User: The target is an HMA domain-containing protein from Gammaproteobacteria.

Target sequence: MAKVHLQLSGLTCGGCVNKVTQALMEVEGVESVEVSQTAADIEGSASLEDLIDAVEDAGYEAEKA

Starting antibody Fv, numbered sequentially along each chain: VH: EVQLVESGGGLVQPGGSLRLSCAASGYSITDYSMHWVRQAPGKGLEWVGYNSLYFDSTNYNEKFKGRFTISSDKSKNTAYLQMNSLRAEDTAVYYCSRLDENFSFDYWGQGTLVTVSS VL: DIQMTQSPSSLSASVGDRVTITCRASQAISKWLAWYQQKPGKAPKLLIYSASTLQTGVPSRFSGSGSGTDFTLTISSLQPEDFATYYCQEFFGFTATFGQGTKVEIK

In silico complex, binder last:
């Protein structure tokens, strides 16, 4: 089970945390997600590319820290 | 009913200071970030910055760095724009607006006019 | 930062005309683009969010399209009350940018 740490940008409210959390949880292979204004910690088998794409599709920036 | 009301505009000399208020009703300002947008006479909309009480964070258009400070008071459900070292080019109508989860400004105040003139 | 370029800067049209305004982002912003209408002396009013979703209470003659970098606002049959300036807007990272605006005049 791999851990991925992302840096995040664009979250300004609690609804933003919920959107990012839901987007990441929908990626195949994701087992758990924890999201703050500036970071996400993801556990599971999902690829880094898929995780970044999910965050960006939700309207936020992501990059590997 | 969501309402935003700006106040505190007026005439000020160059180099002066002014604090604008944005009183919110119909929702808690902890639920959405509060942004300031200005419009010089005959010009377009210019984003100034925001405060998020939820994250206790702020960000600014780099153009205003060091001169403008955005803050909020949860107990008064009010956001503030402190403007220092004012210049003639800061003359504008200043709006407050909240940003929703779709990255859109869904409610706006009526604006308050700031005139910087000798 | 993202630059937002609107065109045209102004236009004149007759009541009943189809009006199209475009907005281009300097980098991809997916569907996260909003359109606003502003009449003289008034605050901007949200028309369209998420590129194509009509805000509640906005007449169906307004529509939006686009994704990525190129976006369009269309007024299918221009009405006298549509005389206004229109702005596009994005919020990316922690900054917002508005287009320069398009003034629509009724001929």
């Amino acid at each position: 089970m791999a851990k991925v740490h992302l840096q995040l940008s664009g979250l300004t409210c609690g609804g933003c945390v919920n959107k990012v959390t839901q987007a990441l949880m929908e990626v195949e292979g994701v087992e758990s997600v924890e999201v703050s204004q500036t970071a996400a910690d993801i556990e599971g088998s999902a690829s880094l590319e898929d995780l970044i794409d999910a965050v960006e599709d939700a309207g936020y920036e992501a990059e590997k820290a | 009913e969501v309402q935003l009301v700006e106040s505190g505009g007026g005439l000020v000399q160059p180099g002066g200071s002014l604090r604008l208020s944005c009183a919110a009703s119909g929702y808690s300002i902890t639920d959405y970030s509060m942004h300031w947008v200005r419009q010089a006479p005959g010009k377009g909309l210019e984003w100034v910055g925001y405060n998020s009480l939820y994250f206790d964070s702020t960000n600014y258009n780099e153009k205003f760095k060091g001169r403008f400070t955005i803050s909020s008071d949860k107990s008064k459900n009010t956001a503030y724009l402190q403007m220092n070292s004012l210049r003639a080019e800061d003359t504008a109508v200043y709006y407050c607006s909240r940003l929703d989860e779709n990255f859109s400004f869904d409610y706006w105040g009526q604006g308050t006019l700031v005139t910087v003139s000798s | 930062d993202i630059q937002m370029t609107q065109s045209p800067s102004s236009l004149s049209a007759s009541v009943g005309d189809r009006v199209t305004i475009t907005c281009r982002a300097s980098q991809a912003i997916s569907k996260w683009l909003a359109w606003y209408q502003q009449k003289p002396g008034k605050a901007p009013k949200l028309l369209i969010y998420s590129a194509s979703t009509l805000q509640t209470g906005v007449p169906s003659r307004f529509s939006g399209s686009g994704s990525g970098t190129d976006f369009t606002l269309t007024i299918s049959s221009l009405q006298p009350e549509d005389f206004a300036t229109y702005y596009c807007q994005e919020f990316f990272g922690f900054t917002a940018t508005f287009g320069q605006g398009t003034k629509v005049e009724i001929k």

Expert: All structures and binding changes discussed here are computed predictions, not experimental observations.

User: The first step is heavy D31→W + Y32→F + F55→Y. What happens?

Expert: The starting antibody has no reliable placement on the target, so the old contacts are unknown. The variant is inferior by the score. It cannot be placed either, which leaves the result unexplained, and the starting design stays.

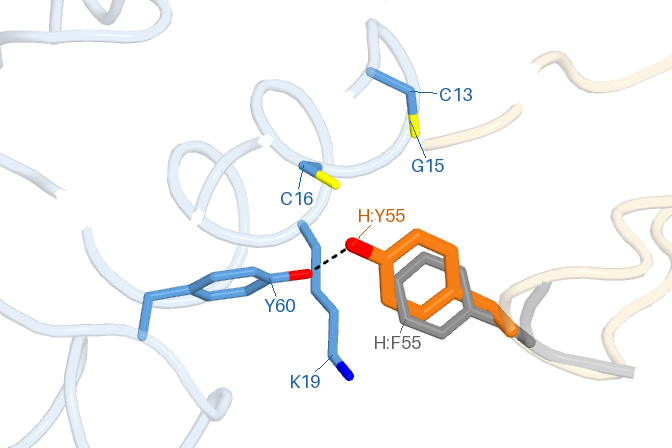
Heavy F55→Y near target C13, C16 and K19, with the old binder overlaid on the new pose (old side chain gray, new orange, target blue). Throughout, dashed lines are the polar contacts of just the one model drawn; only those that persist from model to model count as bonds in the text.

User: What about heavy F103→T + light S30→R + light F92→R?

Expert: Again, the old residues have no dependable contacts. This variant is superior by the score, and all three mutations carry forward. A defined pose emerges: light R30 forms salt bridges with target D53, E56 and D57, light R92 does so with target E56 and E61, and heavy T103 just grazes target G59. Matching positive side chains to this acidic patch probably helps, though no mutation is tested alone.

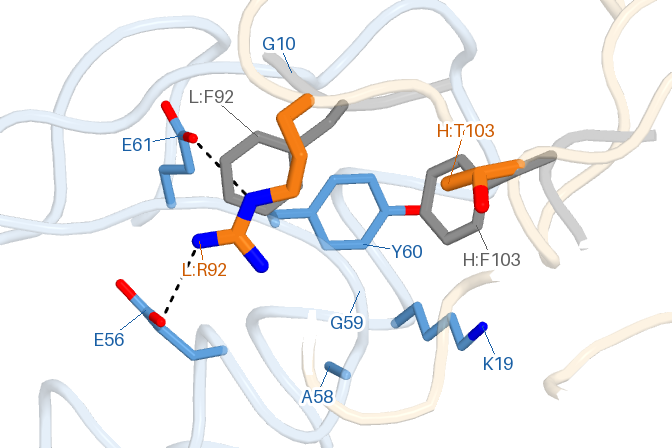
Light F92→R and heavy F103→T beside target E56, G59 and E61.

User: And heavy Y50→S + heavy F55→S + light F94→H?

Expert: All three old rings lie against target T12. Heavy F55 also meets target L11, C13, V17 and Q37, while light F94 covers target S9 through L11 and Q37. The result is far inferior by the score and is dropped. The pose becomes uncertain, plausibly because so much packing around one loop goes at once.

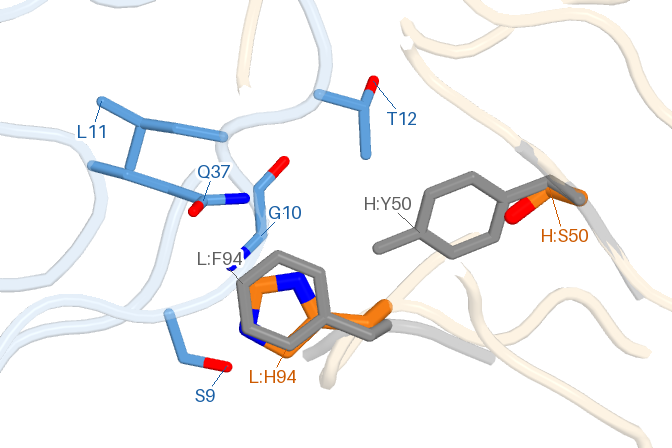
Light F94→H and heavy Y50→S, overlaid on the earlier pose, near target S9 through T12 and Q37.

User: How does light G93→D fare?

Expert: The glycine lightly brushes target S9, G10 and E61. By the score, aspartate is inferior, so glycine stays. The variant has no trustworthy pose; the added side chain may crowd the loop, and its charge may repel target E61.

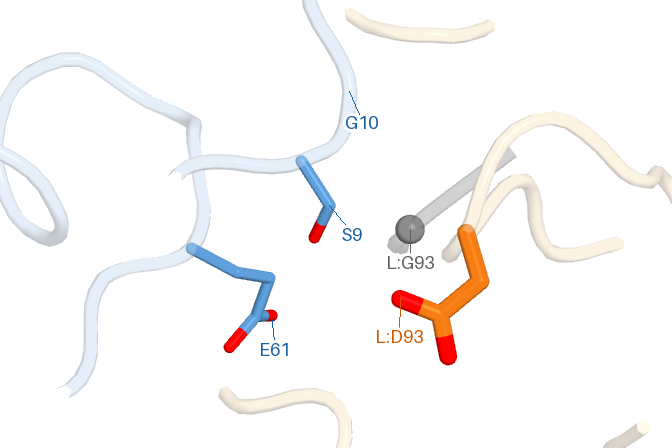
Light G93→D with target S9, G10 and E61.

User: What comes of heavy E101→D + heavy T103→N + light I29→L?

Expert: Heavy E101 hydrogen-bonds through its backbone to target K19, heavy T103 skims target G59, and light I29 has no regular partner on the target. The combination is superior by the score and becomes the best design so far. Heavy D101 keeps the backbone bond, light L29 stays out of contact, and heavy N103 now hydrogen-bonds to the backbone of target G59. The longer reach of the asparagine amide is a plausible reason, but the three contributions cannot be separated.

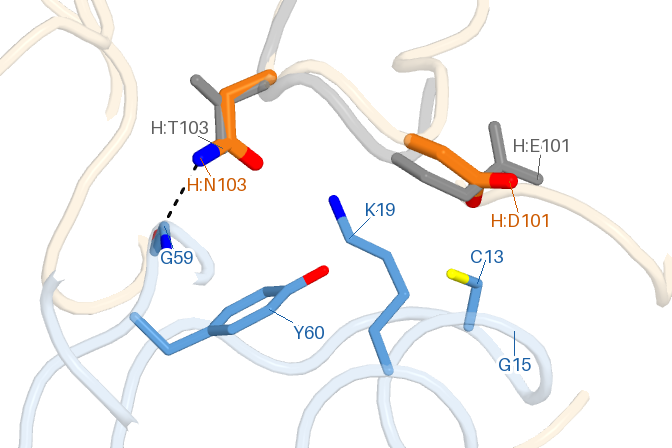
Heavy E101→D and T103→N near target K19, G59 and Y60.

User: Does heavy S28→T change anything?

Expert: This CDR-H1 serine has no lasting contact with the target. The variant is about level by the score, and serine is retained. Threonine makes no steady contact either, so its extra methyl group seems to matter little.

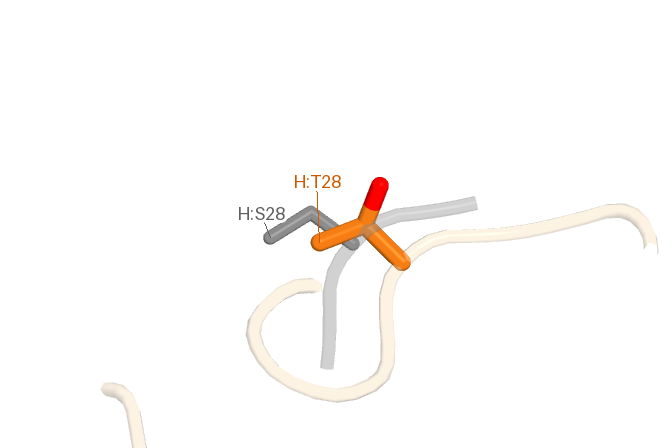
Heavy S28→T, with no target residue near enough to show.

User: What about light R30→Y?

Expert: The arginine pairs with D53, E56 and D57 on a target helix. Tyrosine proves inferior by the score and is not kept. It rests against target E56 but cannot form salt bridges. Some contacts appear elsewhere, while hydrogen bonds from light W32 to target E56 and from heavy S57 to target Q37 disappear. This single mutation suggests that positive charge suits the acidic helix better than a neutral ring.

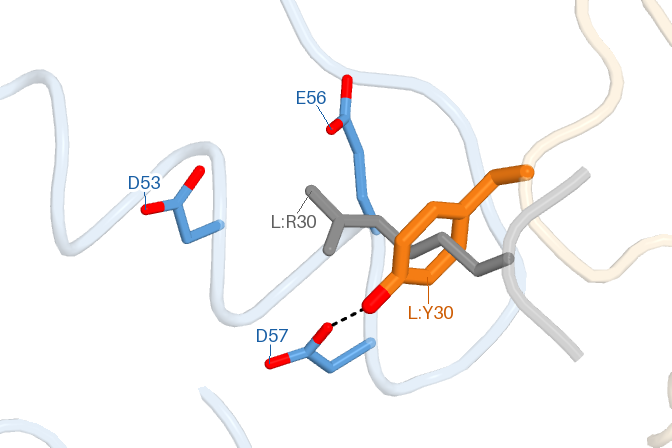
Light R30→Y facing target D53, E56 and D57.

User: And light G93→H?

Expert: The glycine still makes only glancing contact with target S9, G10 and E61. Histidine is inferior by the score, so it is set aside. It does gain a backbone hydrogen bond to target S9 and a hydrogen bond to target E61, although light R30 loses its packing against target D57. The contacts do not clearly explain the outcome. Since aspartate also fares poorly, the loop may need glycine's small size or flexibility.

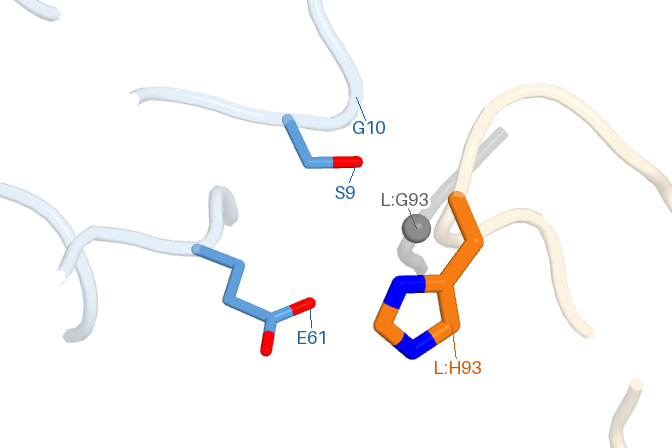
Light G93→H beside target S9, G10 and E61.

User: What does heavy S52→M do?

Expert: The serine in CDR-H2 hydrogen-bonds to the backbone of target T12. Methionine comes out far inferior by the score, and serine remains. The longer side chain lies against target T12 and C13 without that bond, and heavy F55 loses contact with target L11, T12 and C13. New backbone bonds from CDR-H1 apparently cannot make up for losing a hydroxyl and disturbing the neighboring ring.

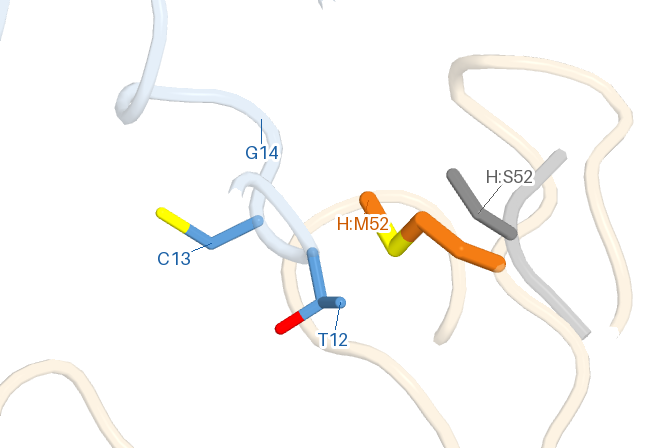
Heavy S52→M next to target T12, C13 and G14.

User: How about its neighbor, heavy L53→A?

Expert: The leucine makes no consistent target contact. Alanine is superior by the score and joins the best design so far. It has no steady contact either, but heavy T30 and D31 gain backbone-to-backbone hydrogen bonds with target G14, and heavy S52 settles against target T12, while heavy F55 loses target C13. The effect is probably indirect, with less bulk letting the heavy loops sit closer to the target backbone.

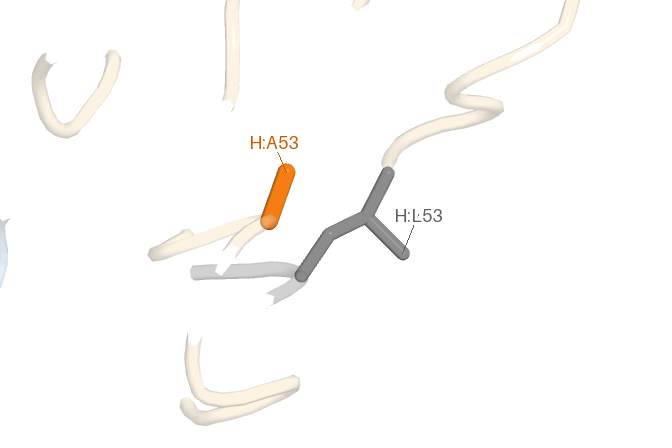
Heavy L53→A, with no target residue within drawing distance.

User: What happens with heavy L99→W?

Expert: This CDR-H3 leucine only just reaches target T12. By the score, tryptophan is far inferior, and it is discarded. The big ring still only grazes that threonine, and both bonds from heavy T30 and D31 to target G14 vanish. Its bulk likely shifts the fit without adding useful packing.

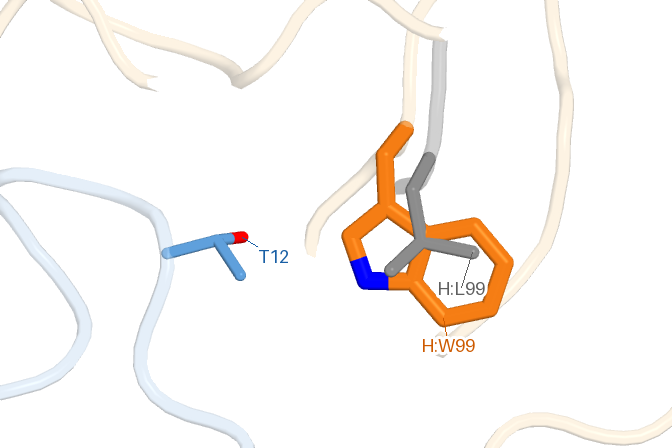
Heavy L99→W near target T12.

User: And heavy Y50→T?

Expert: The tyrosine sits against target T12. This step is inferior by the score, so tyrosine stays. Threonine has no stable target contact, light F91 also loses its packing against target T12, and heavy D31 loses its bond to target G14. The short side chain seems unable to fill the ring's place.

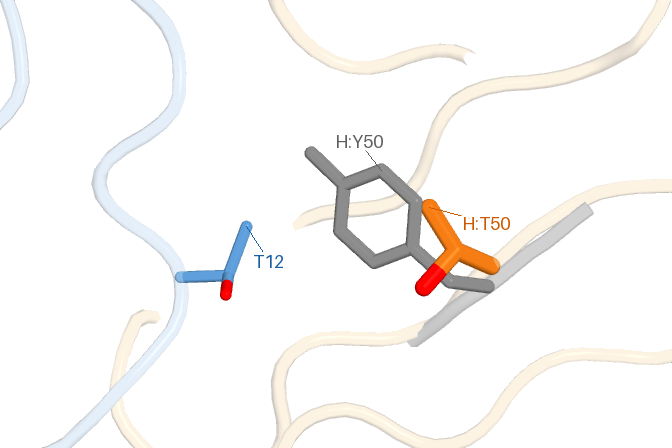
Heavy Y50→T beside target T12.

User: How does heavy S33→T turn out?

Expert: The serine hydrogen-bonds to target T12. Small as the mutation is, the variant is far inferior by the score and is rejected. Threonine touches the same residue without the hydrogen bond. Heavy F55 regains target C13, but both backbone bonds to target G14 go, as does the packing of heavy S52 against target T12. There is probably too little room here for an added methyl group.

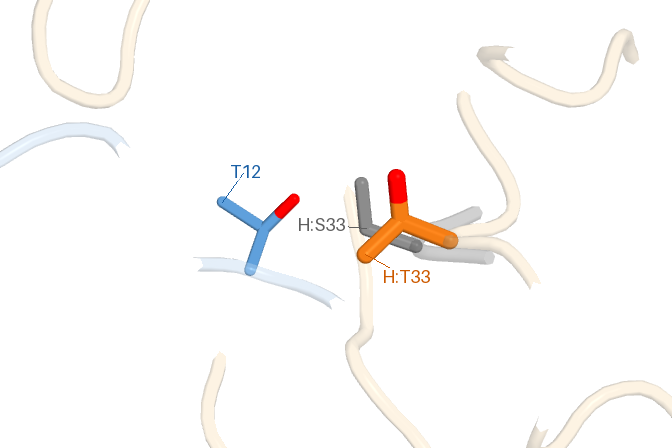
Heavy S33→T with target T12.

User: What about heavy Y50→R?

Expert: The tyrosine ring again starts out against target T12. Arginine is far inferior by the score and is not adopted. No reliable pose remains to inspect. Taken with the threonine result, this suggests the site prefers a broad, neutral ring to either a short side chain or a flexible, charged one.

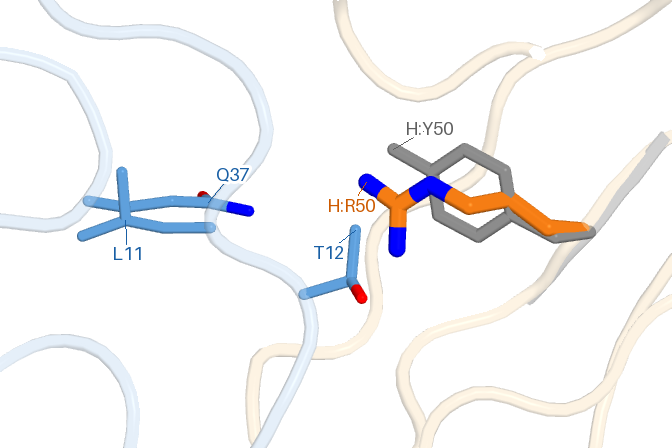
Heavy Y50→R, superimposed on the earlier pose, near target L11, T12 and Q37.

User: What follows from heavy T30→S + heavy F55→T + light G93→N?

Expert: Heavy T30 bonds backbone to backbone with target G14, and heavy F55 covers target L11, T12, V17 and Q37. In the best design so far, the backbone of light G93 hydrogen-bonds to target G10 and E61. The trio is far inferior by the score, and none of it is kept. The placement becomes uncertain. Losing the ring and replacing the glycine are both plausible causes, given earlier steps.

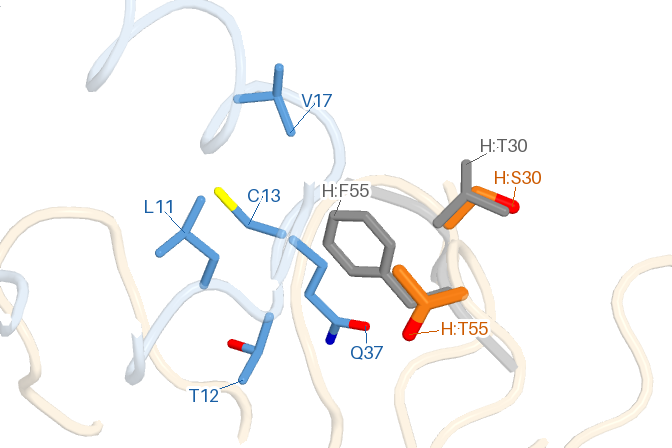
Heavy F55→T and T30→S, overlaid on the earlier pose, with target L11, T12, V17 and Q37.

User: And heavy F55→N + heavy S57→E + light R30→Y?

Expert: Heavy F55 has those same contacts, heavy S57 hydrogen-bonds to target Q37, and light R30 pairs with the acidic helix. By the score this set is far inferior, and it is dropped. Its contacts cannot be assigned with confidence. Light R30→Y is already unfavorable alone in an earlier design, and removing nonpolar packing may compound that.

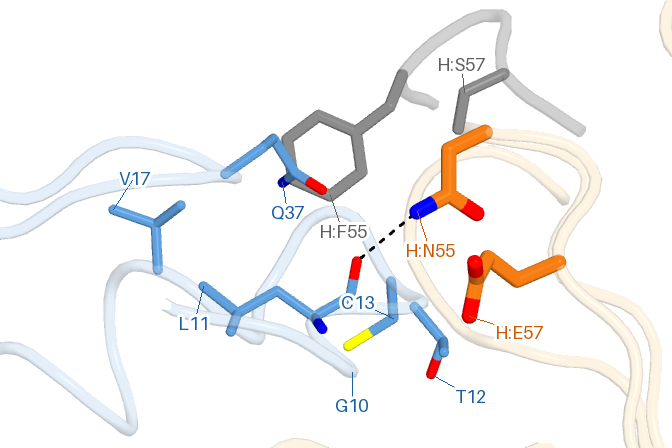
Heavy F55→N and S57→E near target L11, V17 and Q37.

User: What does heavy F55→P do by itself?

Expert: The phenylalanine spans target L11, T12, V17 and Q37. Proline is far inferior by the score, so phenylalanine stays. The variant has no settled pose. Proline removes a ring suited to the target's leucine and valine, but also constrains the backbone, so lost packing and a distorted CDR-H2 could both contribute.

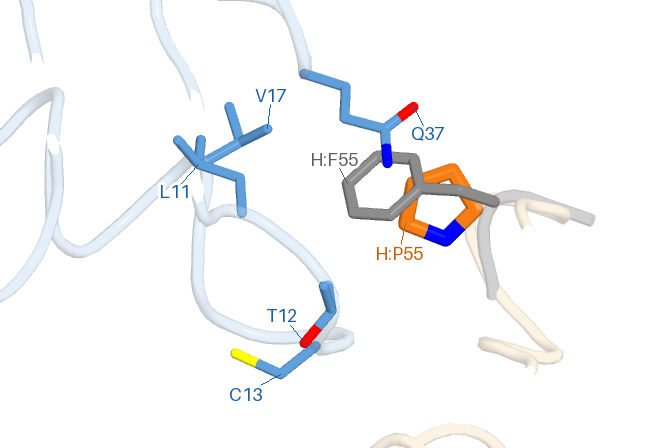
Heavy F55→P, placed on the earlier pose, beside target L11, T12, V17 and Q37.

User: How does light F94→N fare?

Expert: This phenylalanine lies along target S9, G10, L11 and T12. Asparagine is superior by the score and is carried forward. It trades that packing for a hydrogen bond to the backbone of target G10. Glycine leaves its backbone accessible, so a compact amide probably suits this spot better than a large ring.

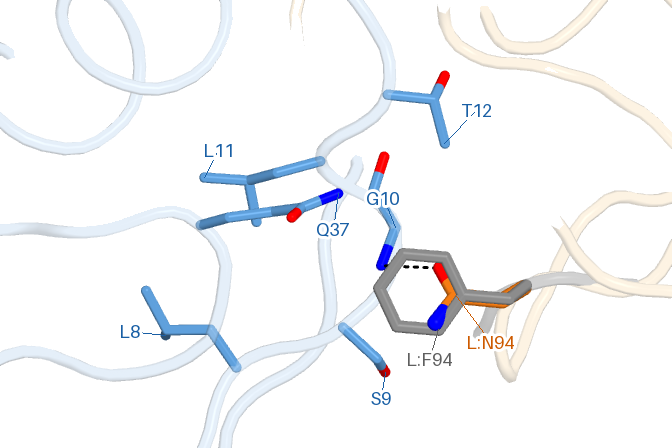
Light F94→N alongside target L8 through T12 and Q37.

User: Which design is best overall?

Expert: The one with heavy L53→A + E101→D + F103→N and light I29→L + S30→R + F92→R + F94→N. It is far superior to the start by the score, and its interface is predicted with confidence.

Its sequence: VH: EVQLVESGGGLVQPGGSLRLSCAASGYSITDYSMHWVRQAPGKGLEWVGYNSAYFDSTNYNEKFKGRFTISSDKSKNTAYLQMNSLRAEDTAVYYCSRLDDNNSFDYWGQGTLVTVSS VL: DIQMTQSPSSLSASVGDRVTITCRASQALRKWLAWYQQKPGKAPKLLIYSASTLQTGVPSRFSGSGSGTDFTLTISSLQPEDFATYYCQEFRGNTATFGQGTKVEIK

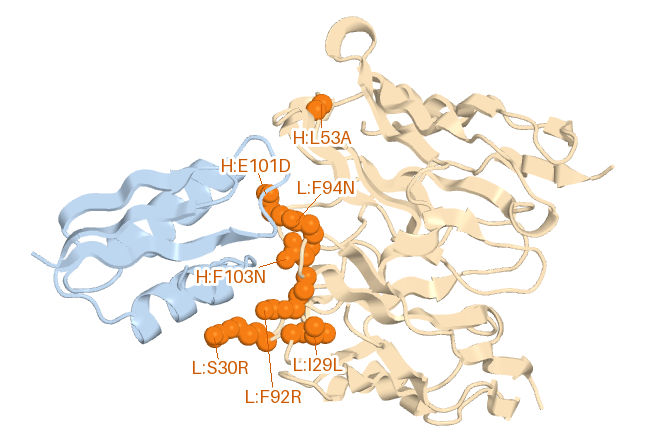
The whole final complex, with the target pale blue, the binder pale orange and side chains that differ from the start as orange spheres.

User: What does this target want from a binder?

Expert: The predictions favor a close fit around the target's T12 loop: small hydroxyls at heavy S33 and S52, and aromatic rings at heavy Y50 and F55. Heavy Y54 and light F91 add packing there, and heavy S57 bonds to target Q37, though none of these three is tested alone. A small residue at heavy 53 appears to help CDR-H1 reach the backbone of target G14.

They also favor arginines at light 30 and 92, facing target D53, E56, D57 and E61, with light W32 lying against target A58 and G59 nearby. Asparagines at light 94 and heavy 103 bond to the backbones of target G10 and G59, respectively.

For predicted binding, the things to avoid are added bulk at heavy 33, 52 or 99, loss of the rings at heavy 50 or 55, loss of the charge at light 30, and replacement of light G93.